User: The target is a DUF1330 domain-containing protein from Chloroflexota: MPVYSISSIDVKDWEAYQKYMKLVPSVIKKFGGKYLVRGGEILSDSTSWKPKRVVILEFPTIKDMNNFRDSEDYKPVAEIRLKASESESFVVQGIN

The starting binder is an antibody Fv: VH: QVQLVQSGAEVKKPGSSVKVSCKASGYTRSPYAISWVRQAPGQGLEYLGYIIPYFVYTNYNEKFKGRVTITADKSTSTAYMELSSLRSEDTAVYYCARSVTDKYGGQSLQVWGQGTMVTVSS VL: DVVMTQSPLSLPVTLGQPASISCRSSQSLVDSLDDTYLNWFQQRPGQSPRRLIYKGSNRDSGVPDRFSGSGSGTDFTLKISRVEAEDVGVYYCMQNFEDLPTFGQGTKLEIK

In silico complex, binder last:
Amino acid sequence: MPVYSISSIDVKDWEAYQKYMKLVPSVIKKFGGKYLVRGGEILSDSTSWKPKRVVILEFPTIKDMNNFRDSEDYKPVAEIRLKASESESFVVQGIN
Amino acid sequence: QVQLVQSGAEVKKPGSSVKVSCKASGYTRSPYAISWVRQAPGQGLEYLGYIIPYFVYTNYNEKFKGRVTITADKSTSTAYMELSSLRSEDTAVYYCARSVTDKYGGQSLQVWGQGTMVTVSS
Amino acid sequence: DVVMTQSPLSLPVTLGQPASISCRSSQSLVDSLDDTYLNWFQQRPGQSPRRLIYKGSNRDSGVPDRFSGSGSGTDFTLKISRVEAEDVGVYYCMQNFEDLPTFGQGTKLEIK
């Protein structure tokens, strides 16, 4: 069953974050991930927590997403993201 | 829907500066970029640079670096482009355009202002 | 810098006939997800530019389906299946693969 990673990213260093954005797509693709939302415009917002930059990734299974997260390919790319931004995220199971 | 409204036409002398404003109206919750693009009479489009007000980040076309300054006032949702040391070849229509900050920083220019004619005459 | 080269620079067309505009980039505009970072803009006489096509082939909202974008890598095409009088203007391709966009020279579409 597919899983969805939903993130709100508060970018602090835009120049560094651009480097992350250029590097991460190939790693996501390697583990079967797809972008459903990548910094898209927030069209309405009734939340109290006010998400910032929104990213939604789809992975075929929770195992695929965990393999991505824990991969040696992702580790150096993740370090760039962690220095350039602060994020909150959660993973949910899809209906198919 | 977001609209961009620019300040009115300007007539300037060589050696002076011009500051064009671009006010965004309408709902926006997402970080966005305001780009500046110019078009000399009968000529093509030339990209000057952009600002992302939320990050206080600018990037400029090297051709204009040192003469162009792009700023923003988040409280009024207004961006500004200032071009100094004006020459006759700076005569052009100056446009602002908006992008939502995208997957790797690319500027998509979805919404455009009406343009501001700047005439530099000796 | 990524150089964008359009052809033709001038395109006279008879009403109701198709039109085709080419754009070539000095480097690939395709990312590792196979997304294409090529955009097409229309500028009618006396108006601001208007985006027609993004990501190579996606029409913006309100753009008639007679406009289509295609191509990959470095070679791109904007097609108008049946030219109408309102299509008169200058058409620009633009890359947004790099941080700073660059435009093609423009193609002036005129009705004969």

Where does it sit on the target?

Reply: It spans helical residues such as W14, Q18 and P25, strand residues including V11, R38 and R53, and loops around E41 and K52. Binder residues carry HC or LC for heavy or light chain, unprefixed residues are the target's, and numbering is sequential along each chain. All structures and outcomes here come from computer prediction, with no assay behind them.

User: HC V56 has no steady target contact, and LC D99 hydrogen-bonds to Q18. Does HC V to D at position 56, with LC D to S at position 99, make a weaker binder?

Reply: No, predicted binding is about unchanged. LC S99 keeps the Q18 bond and adds contact with E15, while HC D56 stays free. Elsewhere, HC F55 gains contacts and HC R98 loses its salt bridge to E41, so the shifts may cancel. The start remains the incumbent, the best design so far and the base for the next mutant.

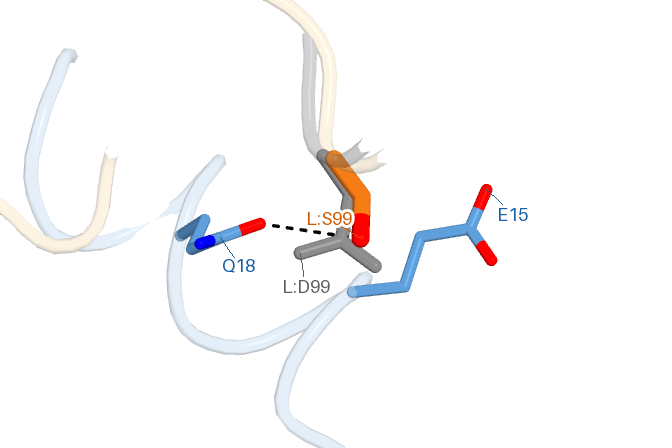
LC D to S at position 99 near E15 and Q18, with the old binder overlaid on the new pose, the old side chain gray, the new orange and target residues blue. Dashes in these pictures mark polar contacts in a single prediction; the text follows the consensus of the predictions, so the two can differ.

User: HC Y57 rests against W14 and E15. Is Y to F at position 57 an upgrade?

Reply: No, more of a sidegrade in the predictions, so the incumbent stays. HC F57 covers the same residues, suggesting that the hydroxyl is dispensable.

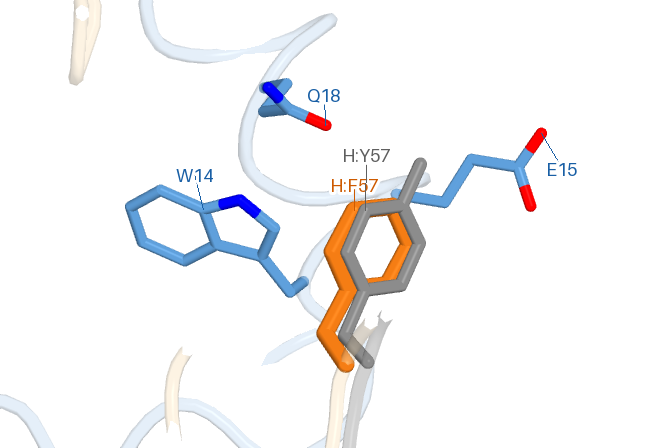
HC Y to F at position 57, beside W14, E15 and Q18.

User: HC V100 lies against E41. Assess whether V to S at position 100 damages binding.

Reply: It doesn't; modelled binding is stable. HC S100 has no steady target contact, so valine's contact with this charged residue probably contributes little. The incumbent stands.

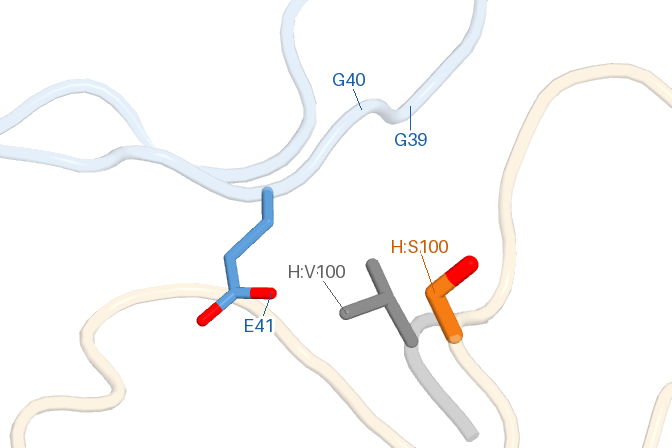
HC V to S at position 100, with G39, G40 and E41.

User: HC F55, in CDR-H2, sits against V11 and W14. Could F to Y at position 55 boost binding?

Reply: Yes, it is predicted to, and this mutant becomes the incumbent. HC Y55 meets the same hydrophobic pair. A hydroxyl may suit the patch's polar surroundings, but the contacts don't explain the gain.

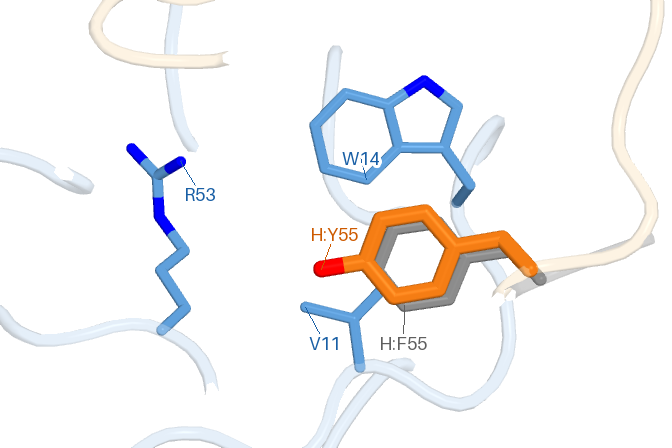
HC F to Y at position 55, beside V11, W14 and R53.

User: HC K103, in CDR-H3, only grazes R38 in this incumbent. Does K to G at position 103 weaken the binder?

Reply: No, it gives a stronger predicted binder and is carried forward. HC G103 makes faint contact with M21, R38 and R53. Removing a long, positive side chain near these arginines plausibly eases repulsion or crowding, and glycine may also let the loop bend more comfortably.

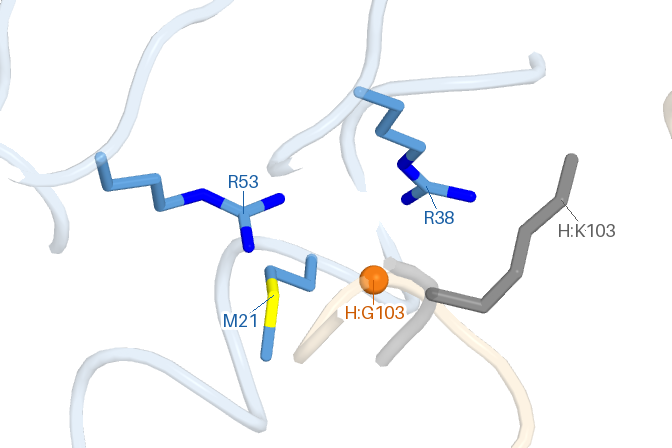
HC K to G at position 103, among M21, R38 and R53.

User: HC Y50 brushes W14 and Q18, and HC V100 contacts E41. Is Y to H at position 50, together with V to H at position 100, an upgrade?

Reply: No, a computed sidegrade, and neither edit is kept. HC H100 lies against G40 and E41 and hydrogen-bonds to the E41 backbone. However, HC H50 has no steady contact and HC Y54 loses its packing against K52, which may offset the new bond.

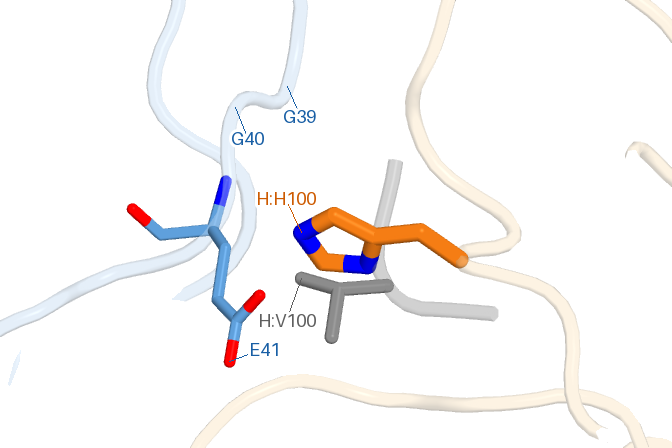
HC V to H at position 100, alongside G39, G40 and E41.

User: LC S32 hydrogen-bonds to K29 through its backbone, and LC E98 skims K22. Assess whether S to D at position 32, plus E to S at position 98, damages binding.

Reply: It doesn't; predicted binding holds steady, and the incumbent stays. LC D32 keeps the K29 bond, which needs no particular side chain. LC S98 loses touch with K22, probably a minor contact, while the HC T101 backbone gains a bond to R53.

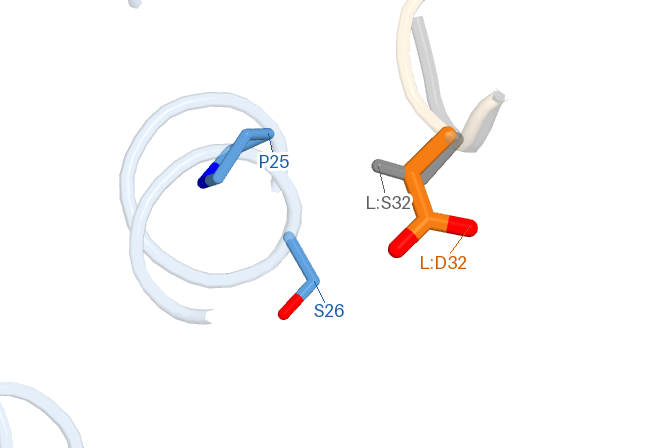
LC S to D at position 32, near P25 and S26.

User: HC D102 has no consistent partner on the target. Could D to F at position 102 boost binding?

Reply: No, binding is expected to stay level, so the edit is dropped. HC F102 merely brushes R53, apparently finding no hydrophobic pocket in which to bury its ring.

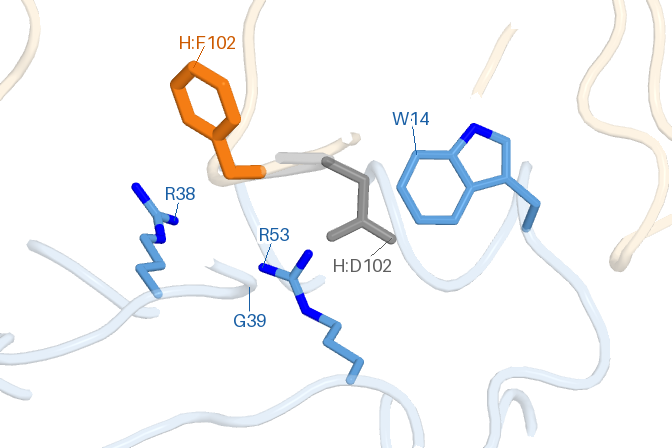
HC D to F at position 102, with W14, R38, G39 and R53.

User: HC Y27 lightly touches the target loop from I42 to D45. Does Y to H at position 27 make a weaker binder?

Reply: No, modelled binding is essentially unchanged. HC H27 has no steady contact, and HC R29 stops packing against I42, so these contacts seem expendable. The incumbent remains.

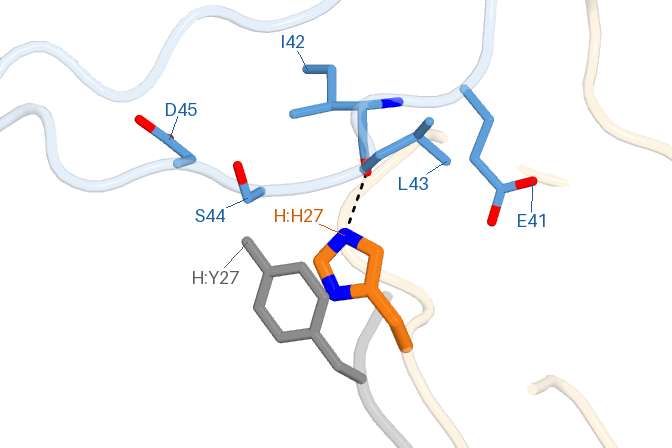
HC Y to H at position 27, by the target loop from E41 to D45.

User: HC R29 lies against I42, D45 and K50, forms a salt bridge with D45, and hydrogen-bonds to the backbones of K50 and P51. It is also near the positive K52. Is R to L at position 29 an upgrade?

Reply: No, a predicted sidegrade, which is not kept. HC L29 rests on I42, S44 and D45 without those polar bonds. Arginine's bonds may be largely offset by the cost of shedding water and approaching K52, letting a nonpolar side chain do as well.

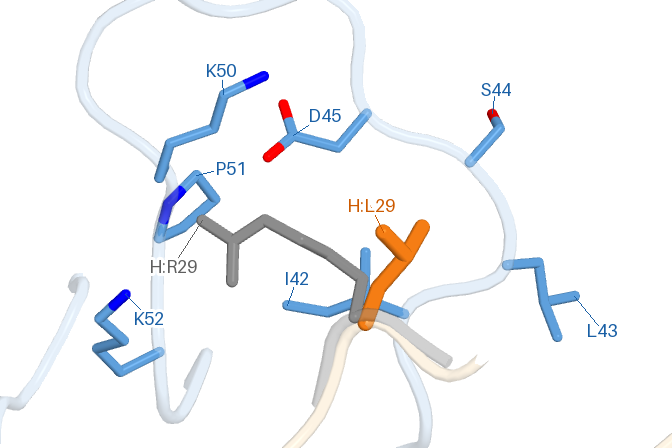
HC R to L at position 29, with I42 to D45 and K50 to K52.

User: HC S30 touches E41 and hydrogen-bonds to the I42 backbone. Assess whether S to N at position 30 damages binding.

Reply: It doesn't; computed binding is stable. HC N30 bonds to the backbones of G40 and I42 and contacts E41 and I42. Packing of HC R29 against D45 and HC Y54 against K52 is lost, perhaps an even trade. Serine stays.

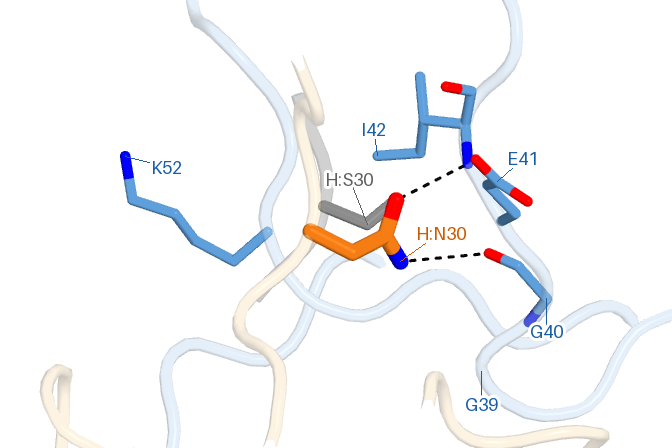
HC S to N at position 30, near G40, E41, I42 and K52.

User: HC T101 grazes R38, G39 and G40, while the LC S32 backbone bonds to K29. Could HC T to P at position 101, with LC S to V at position 32, boost binding?

Reply: Yes, predicted binding improves, and both edits enter the incumbent. HC P101 presses against W14, with a backbone hydrogen bond to R53. LC V32 keeps the K29 bond and adds packing against P25 and S26. Proline may stiffen CDR-H3 in a useful shape, and valine offers the helix more nonpolar surface, but neither can be credited alone.

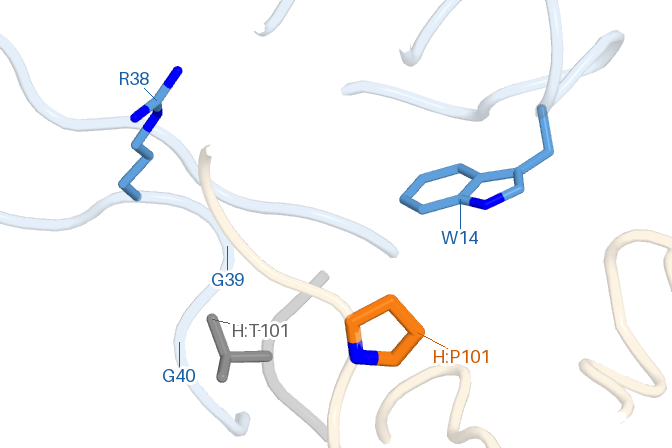
HC T to P at position 101, with W14, R38, G39 and G40.

User: HC Y27 now rests on S44. Does Y to T at position 27 weaken binding?

Reply: No, it is predicted to be much the same, and tyrosine stays. HC T27 makes no steady contact, and HC R29 sits close to the like-charged K50. As with histidine, the result suggests that this position is peripheral.

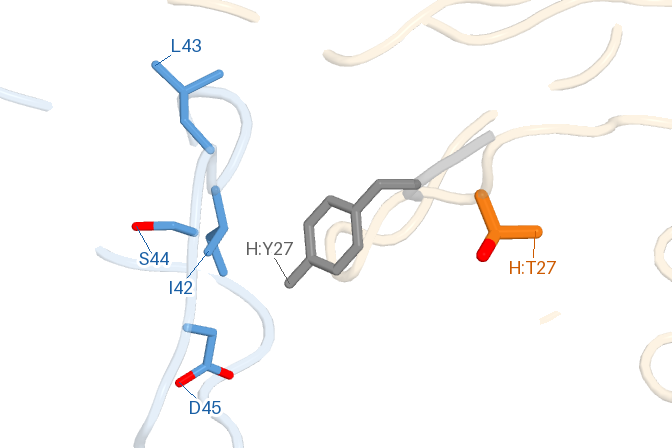
HC Y to T at position 27, beside I42, L43, S44 and D45.

User: HC I52 sits against W14, and HC G103 faintly touches M21, R38 and R53. Is I to L at position 52, with G to Q at position 103, an upgrade?

Reply: No, a predicted downgrade, so the incumbent holds. HC L52 still meets W14, while HC Q103 brushes only R38. Glutamine may crowd a spot that suits glycine, consistent with the lysine comparison, but leucine's different branching could also be responsible.

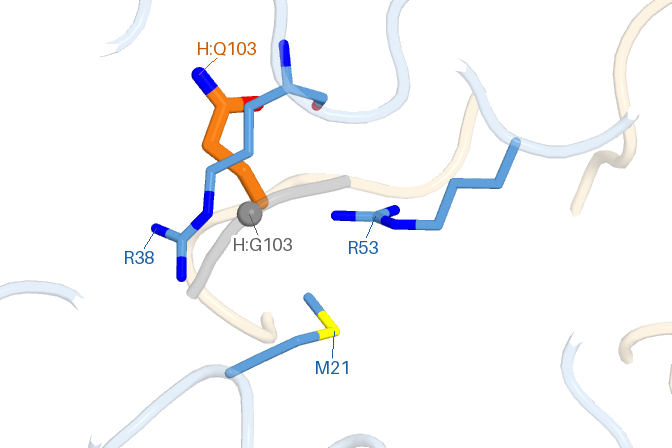
HC G to Q at position 103, among M21, R38 and R53.

User: HC S30 still contacts E41 and bonds to the I42 backbone. Assess whether S to N at position 30 damages binding in the current incumbent.

Reply: It doesn't; modelled binding is again stable, and serine is retained. HC N30 adds the G40 backbone bond and I42 packing as before, but now HC R98 and HC V100 lose their hold on E41. Asparagine seems to redistribute contacts without net benefit.

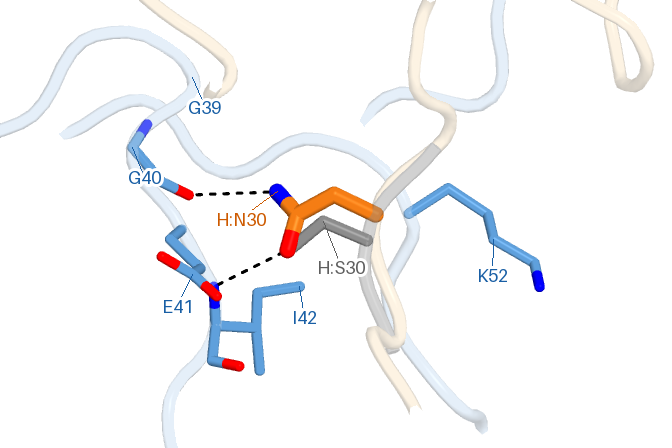
HC S to N at position 30, with G39 to I42 and K52.

User: HC D102 now lies against G39. Could D to Q at position 102 boost binding?

Reply: No, expected binding stays level, leaving the incumbent in place. HC Q102 contacts G39 and G40, and its backbone bonds to R53. Since aspartate, phenylalanine and glutamine fare alike, this side chain probably matters little.

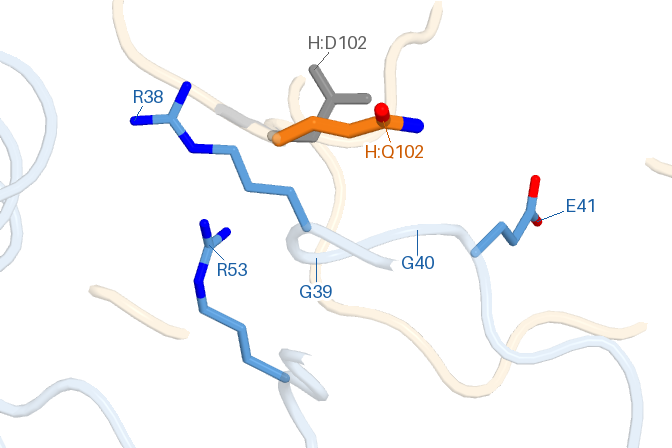
HC D to Q at position 102, near R38 to E41 and R53.

User: HC Y55 covers V11 and W14. Does Y to L at position 55 make a weaker binder?

Reply: Yes, a weaker one by prediction, so tyrosine stays. HC L55 touches V11 and K12 but leaves W14. New hydrogen bonds from HC Y50 to W14 and HC Y57 to E15 apparently fail to compensate. A broad aromatic ring likely fits against tryptophan better than leucine does.

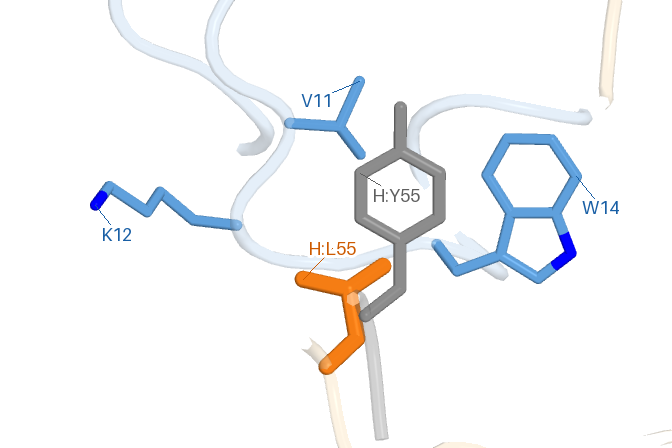
HC Y to L at position 55, beside V11, K12 and W14.

User: Which design is best overall?

Reply: The incumbent, whose predicted binding is far better than the start's, with a confidently modelled interface. Its HC carries F to Y at position 55, T to P at position 101 and K to G at position 103, and its LC carries S to V at position 32.

Its sequence is: VH: QVQLVQSGAEVKKPGSSVKVSCKASGYTRSPYAISWVRQAPGQGLEYLGYIIPYYVYTNYNEKFKGRVTITADKSTSTAYMELSSLRSEDTAVYYCARSVPDGYGGQSLQVWGQGTMVTVSS VL: DVVMTQSPLSLPVTLGQPASISCRSSQSLVDVLDDTYLNWFQQRPGQSPRRLIYKGSNRDSGVPDRFSGSGSGTDFTLKISRVEAEDVGVYYCMQNFEDLPTFGQGTKLEIK

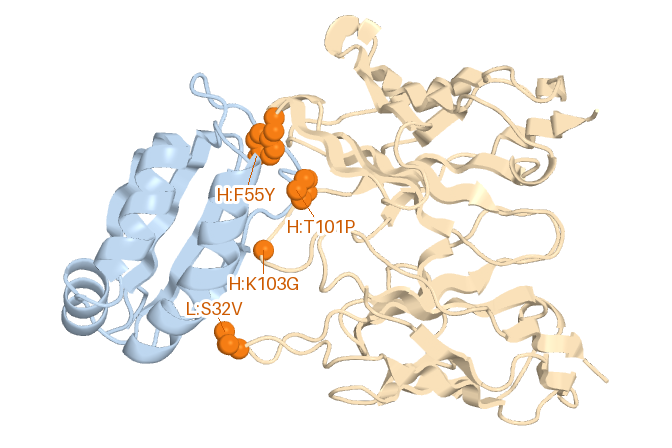
The whole final complex, with the target pale blue, the binder pale orange and side chains that differ from the start as orange spheres.

User: What does this target want from a binder?

Reply: The predictions favor aromatic and nonpolar packing around W14, supplied by HC I52, HC Y55, HC Y57 and HC P101. Tyrosine is the best residue tried at HC position 55, whereas phenylalanine serves equally at HC position 57. They also favor glycine at HC position 103, beside R38 and R53, and the pairing of HC P101 with LC V32, which joins LC L33 against P25.

The target loop from G39 to D45 appears more tolerant. Edits at HC positions 27, 29, 30, 100 and 102 leave computed binding level, even when they add hydrogen bonds or remove a salt bridge.

The predictions argue against leucine at HC position 55, lysine at HC position 103, and the combination of HC L52 with HC Q103.